# Reading a minibinder's interface with guanylate kinase

Let's begin with the surface our binder covers on guanylate kinase. On one side, strands present a valine, tyrosines and a glutamate, next to a pocket lined with arginines and tyrosines. On the other, a short loop meets helices rich in positive charge.

Here is the target: MNKVVILSAPSGAGKTTIVHALLQAGLPLGFSISATSRPAREHETNGVDYYFFTVEDFKEKIAHHEFIEWEEVYDGLFYGTLKTELERVWKSGQAIVFDVDVKGGVNLKKHFSETALSIFIQPPSVKELEKRLRNRKTETEESIKKRIDRARYELGFASQFDVVVVNDNLEEAVNKANNLVKDFLAK

And here is our starting design, a helical minibinder of 64 residues: SKEQELFDDLVRGIRDEDPLAMESALDRYRKYVPSVTKGELMKRLAGYVDDAGLLRAHRAFKLF

The predicted pose of the binder on its target:
Amino acid sequence: MNKVVILSAPSGAGKTTIVHALLQAGLPLGFSISATSRPAREHETNGVDYYFFTVEDFKEKIAHHEFIEWEEVYDGLFYGTLKTELERVWKSGQAIVFDVDVKGGVNLKKHFSETALSIFIQPPSVKELEKRLRNRKTETEESIKKRIDRARYELGFASQFDVVVVNDNLEEAVNKANNLVKDFLAK
Amino acid sequence: SKEQELFDDLVRGIRDEDPLAMESALDRYRKYVPSVTKGELMKRLAGYVDDAGLLRAHRAFKLF
Repeated sequence: MNKVVILSAPSGAGKTTIVHALLQAGLPLGFSISATSRPAREHETNGVDYYFFTVEDFKEKIAHHEFIEWEEVYDGLFYGTLKTELERVWKSGQAIVFDVDVKGGVNLKKHFSETALSIFIQPPSVKELEKRLRNRKTETEESIKKRIDRARYELGFASQFDVVVVNDNLEEAVNKANNLVKDFLAK
Repeated sequence: SKEQELFDDLVRGIRDEDPLAMESALDRYRKYVPSVTKGELMKRLAGYVDDAGLLRAHRAFKLF
């Protein structure tokens, strides 16, 4: 009932486009509102952009285990996800979408276990990823090599996800992801 | 300055949402300023990138 969908991908696999398409498909999916210790900016609204807390209040919430996850980026700057925010999204009838890096995805799956569906988006092969990167005109050979090495490293995490979606054809990848999420949400 | 150029490269890598470019720029910056701490760098970056970018950079440090 209280379900989570986790999406991760190596660089260049097309995750952003697939995530956008999933959110537009009419499935009951929502993002959580993050909490932060930084002050709201002039155009920002508490409970819309972030939940804004003082450093003291944020630390108190940490001590009382009110966050599912949190990070201190530097002294006094915190970001986190409130447990109550997960409940708010679930009470609205939505599953929660996490769009995270590959290590974050593995950790969230470990935390949520059977209530989460974890999807790894990958290119059809490392060679195809290399071809895509080389067709870009913004990178040196050295930079391309590092990106391929990073992609190989990140692809090593694919077996730790519930499902792998190969993005060879974008429309097909979107359809596969949509059906996987739809089937998961029906359980 | 050279330091500023390398820092600007790092900011650009973060803003472009290019994990490898960001990682490459970070490596070059750290080689030039080996005494910099993660906290010091993240605090400086907070003035130049949005929240999502700052979190991406923070998490990249964890991957090293």

Every structure and outcome here is computed, with nothing measured in a lab. Each step makes one or two substitutions in the running best, and we carry them forward only if they improve on it.

## Step 1: L54F

Binder L54, in helix 4, rests against target V73. Making it phenylalanine is predicted to weaken binding. The variant cannot be placed reliably on the target, so we can only suspect that the ring is too bulky.

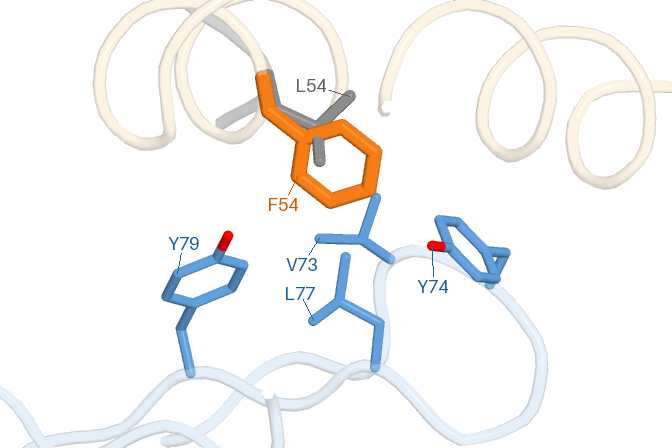
L54F laid onto the earlier pose, with the old side chain gray, the new one orange, and target V73, Y74, L77 and Y79 blue. Dashes in these pictures mark polar contacts in a single prediction; the text follows the consensus of the predictions, so the two can differ.

## Step 2: D51F and L54Y

Now L54 becomes tyrosine and D51 becomes phenylalanine. That aspartate, also in helix 4, forms salt bridges with target R38 and R41 and hydrogen bonds with target Y50 and Y79. The predicted loss is large. Again we have no trustworthy pose; lost charge pairing and added bulk could both contribute.

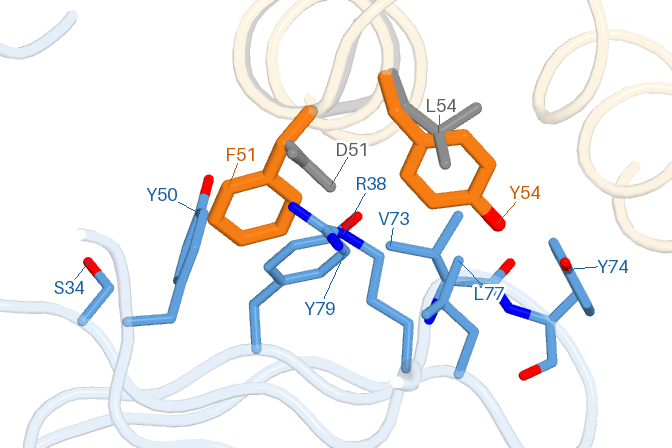
D51F and L54Y laid onto the earlier pose, near target R38, Y50, V73 and Y79.

## Step 3: K62R

Further along helix 4, K62 pairs with target E71. With arginine there, predicted binding is about the same, and we keep lysine. R62 merely grazes target D101, suggesting that the original salt bridge is dispensable.

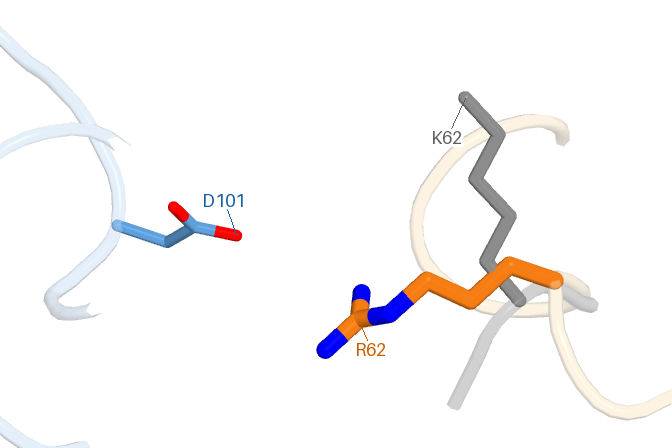
K62R near target D101, with the old binder laid onto the new pose.

## Step 4: P19D

Over in helix 2, P19 brushes target S11. Aspartate brings a predicted gain and joins the running best. D19 itself only skims target S11 and T16, but other contacts shift: binder L20 now packs against target G12 instead of R147, while binder E23 and H58 gain hydrogen bonds to target S11 and E71, respectively. The benefit may come from how the whole binder settles.

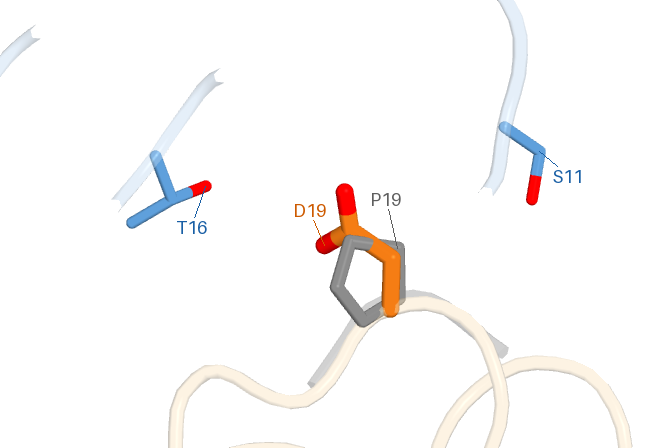
P19D near target S11 and T16, with the old binder laid onto the new pose.

## Step 5: L20R

Next door, L20 nestles against target G12, L133 and R136. Substituting arginine gives a predicted loss. R20 still packs there, but its positive charge lies close to target R132 and R136, so repulsion is a likely cause.

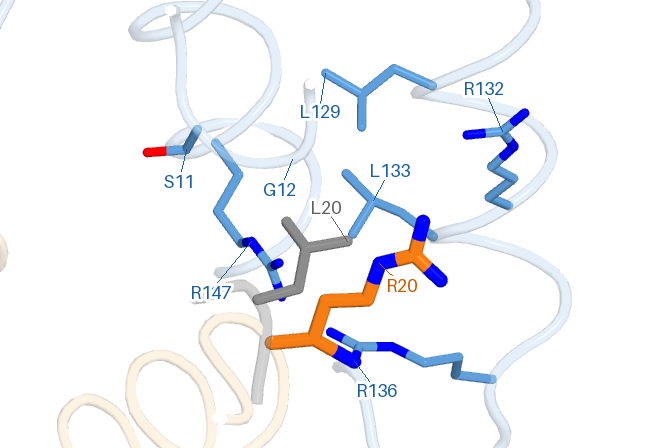
L20R among target G12, R132, L133 and R136.

## Step 6: K31D and L63A

K31, in helix 2, lightly touches target T140 and E142, while L63, in helix 4, leans on target R150. Together, these substitutions are predicted to strengthen binding, and both go forward. D31 forms a salt bridge with target K146, and A63 makes no lasting contact. An acid plausibly suits this basic surface, though we cannot divide the credit.

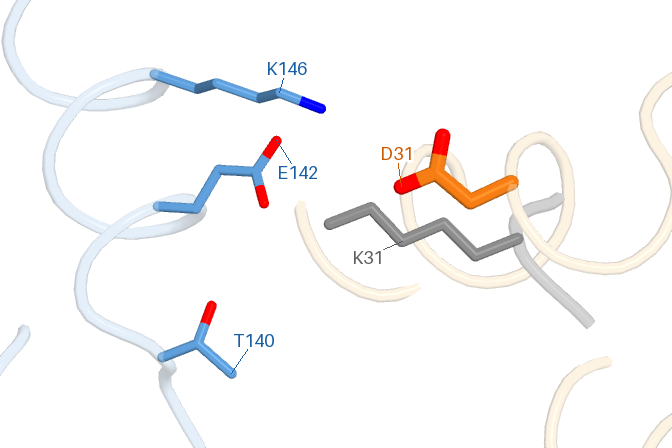
K31D with target T140, E142 and K146.

## Step 7: E17F and F64H

Here we change two loop residues: E17, which lies against target T16, and the terminal F64, which lies against target R150 and Y153. The result is a predicted loss. F17 still meets T16, H64 hardly reaches target R147, and binder L20 loses contact with target L133. Either substitution could be responsible.

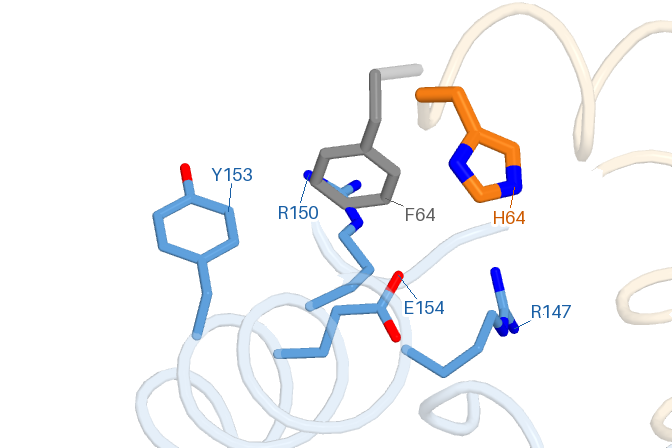
F64H near target R147, R150 and Y153.

## Step 8: M42V and H58Y

M42 in helix 3 and H58 in helix 4 both contact target V73, and H58 also hydrogen-bonds to target E71. Replacing the pair is predicted to weaken binding sharply. Both new residues still touch V73, but the hydrogen bond disappears, as does binder L54's packing against V73. This patch seems to need a precise fit.

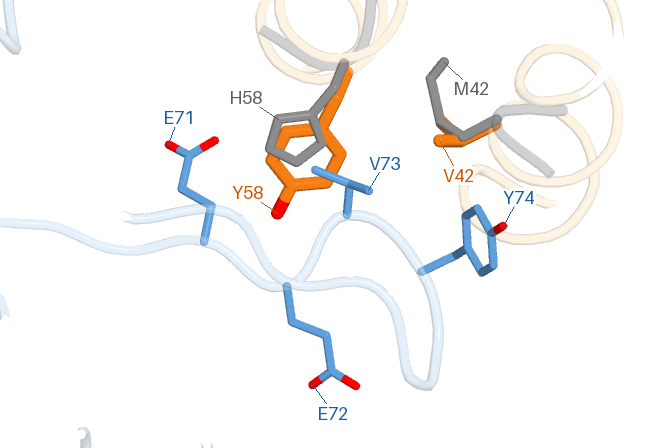
M42V and H58Y around target E71, E72, V73 and Y74.

## Step 9: D18A and K38E

The binder's loop residue D18 pairs with target R136, and K38, in helix 3, hydrogen-bonds to the backbone of target V73. Changing both produces a large predicted loss. Both interactions vanish, along with the hydrogen bond from binder H58 to target E71. Alanine has no charge to offer and glutamate cannot stand in as a donor, so each may contribute.

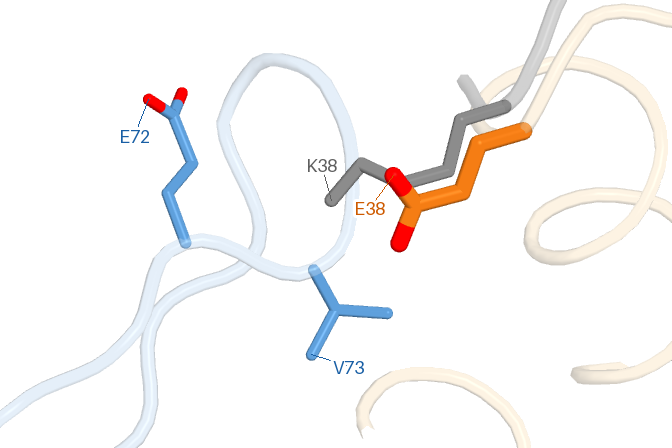
K38E beside target E72 and V73.

## Step 10: A21E

A21, in helix 2, only just reaches target R136. Glutamate leaves the prediction essentially unchanged, so alanine stays. E21 does gain a salt bridge to R136, but binder D31 loses its bridge to target K146, and binder H58 and R59 stop packing against target E71. These changes may cancel out.

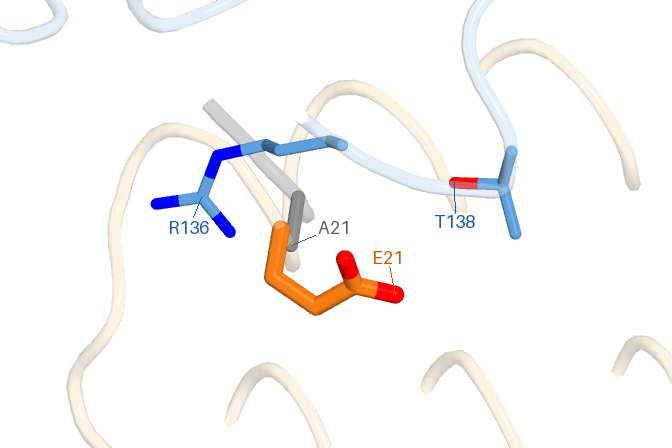
A21E near target R136 and T138.

## Step 11: D51E

What if we lengthen D51 by one carbon, where it engages target R38, R41, Y50 and Y79? Predicted binding falls steeply. E51 keeps both tyrosine hydrogen bonds and the bridge to R38, but loses R41. Apparently, reach matters here as well as charge.

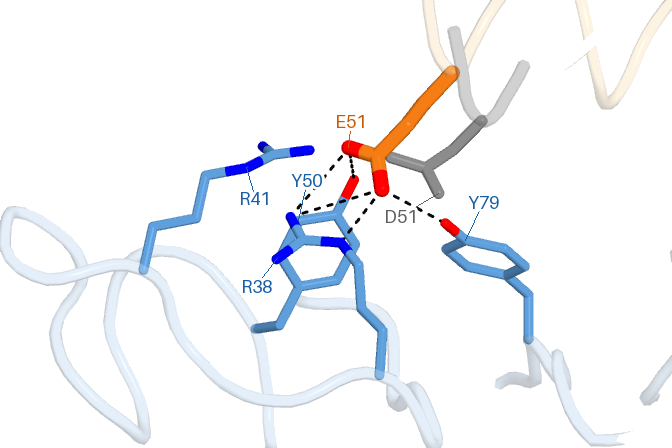
D51E among target R38, R41, Y50 and Y79.

## Step 12: L20I and D31K

L20, now against target G12, L129, L133 and R136, becomes isoleucine, while D31, paired with target K146, returns to lysine. We get a predicted loss. I20 misses L129, and K31 pairs with target E142 instead. The altered branching, the charge reversal or both could explain it.

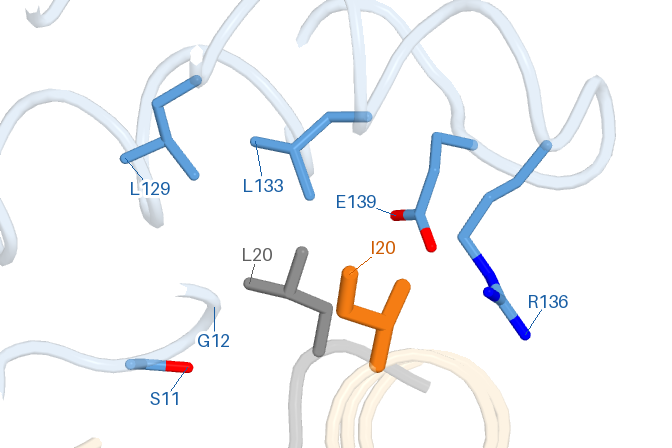
L20I among target G12, L129, L133 and R136.

## Step 13: F64Q

We return to F64, against target R150 and Y153, and try glutamine. This is a predicted gain, and it becomes the running best. Q64 makes only glancing contact with target R147, so the contacts don't explain the improvement. They do suggest that losing the phenylalanine's packing is not enough to account for step 7.

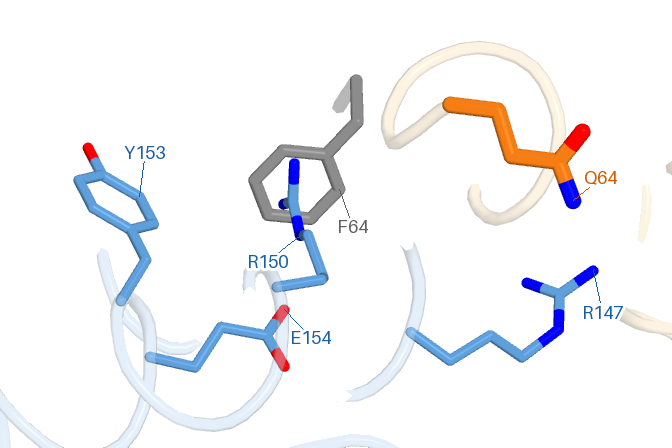
F64Q near target R147, R150 and Y153.

## Step 14: E17V and D51L

Two binder acids become hydrophobic: E17, which now skims target T16 and H20, and D51, in the pocket of arginines and tyrosines. Binding is predicted to be far weaker. V17 stays peripheral, while L51 sits against target T36, Y50 and Y79 without salt bridges or hydrogen bonds. Given step 11, position 51 is the likelier cause, though this pair doesn't isolate it.

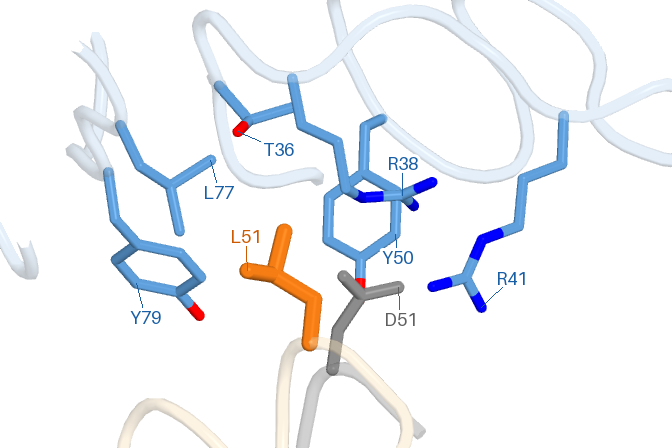
D51L among target T36, R38, R41, Y50 and Y79.

## Step 15: D18W

This time D18, the partner of target R136, changes alone. Tryptophan is predicted to weaken binding. Yet W18 spreads over target G12, R132, L133 and R136 and hydrogen-bonds to the G12 backbone, while binder D16 takes over the salt bridge. The contacts offer no clear explanation; perhaps a small acid simply suits this charged site better.

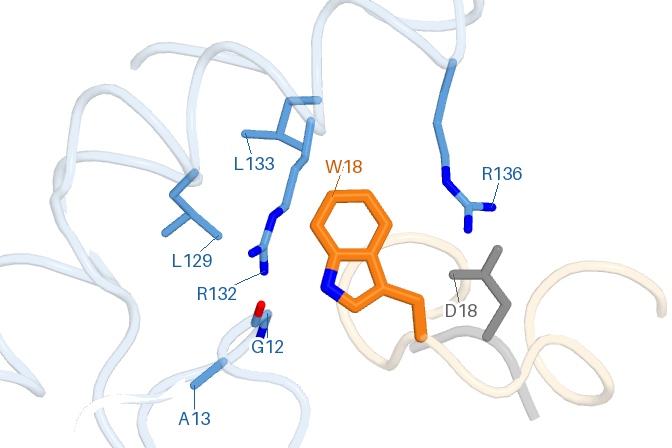
D18W with target G12, R132, L133 and R136.

## Step 16: L54A

Now we shrink L54, which rests on target V73, to alanine. A large predicted loss follows. A54 scarcely reaches V73, and binder K38 loses its hydrogen bond to that residue's backbone. Since phenylalanine also fares worse, leucine appears to match the space available.

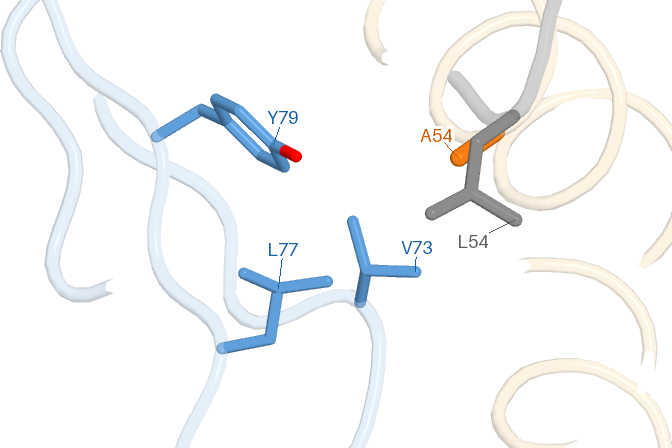
L54A beside target V73, L77 and Y79.

## P19D, K31D, L63A and F64Q together

The best design overall carries these four substitutions, a large predicted gain over the start, and its interface is modelled with confidence.

Here is its sequence: SKEQELFDDLVRGIRDEDDLAMESALDRYRDYVPSVTKGELMKRLAGYVDDAGLLRAHRAFKAQ

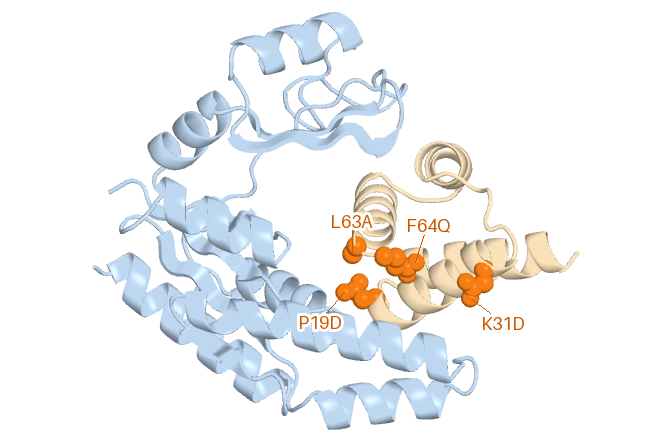
The final complex, with the target pale blue, the binder pale orange, and the side chains that differ from the start as orange spheres.

## What this target wants from a binder

So what do we take away? The predictions favor aspartate at binder position 51, meeting target R38, R41, Y50 and Y79, and leucine at 54, against target V73. Single substitutions support both choices. Around V73 and E71, they also favor keeping the binder's hydrogen-bond donors K38 and H58 and its flexible, hydrophobic M42, although that evidence comes from paired substitutions.

Facing the target's basic helices and nearby loop, the favored binder has aspartates at 18 and 19 and leucine at 20. Aspartate at 31 with alanine at 63 helps as a pair, and glutamine is preferred to phenylalanine at 64.

The predictions argue against positive charge at binder position 20, a bulky ring at 18, a longer or uncharged side chain at 51, and a much larger or smaller one at 54. On this surface, they favor matching charge and size over simply adding contacts.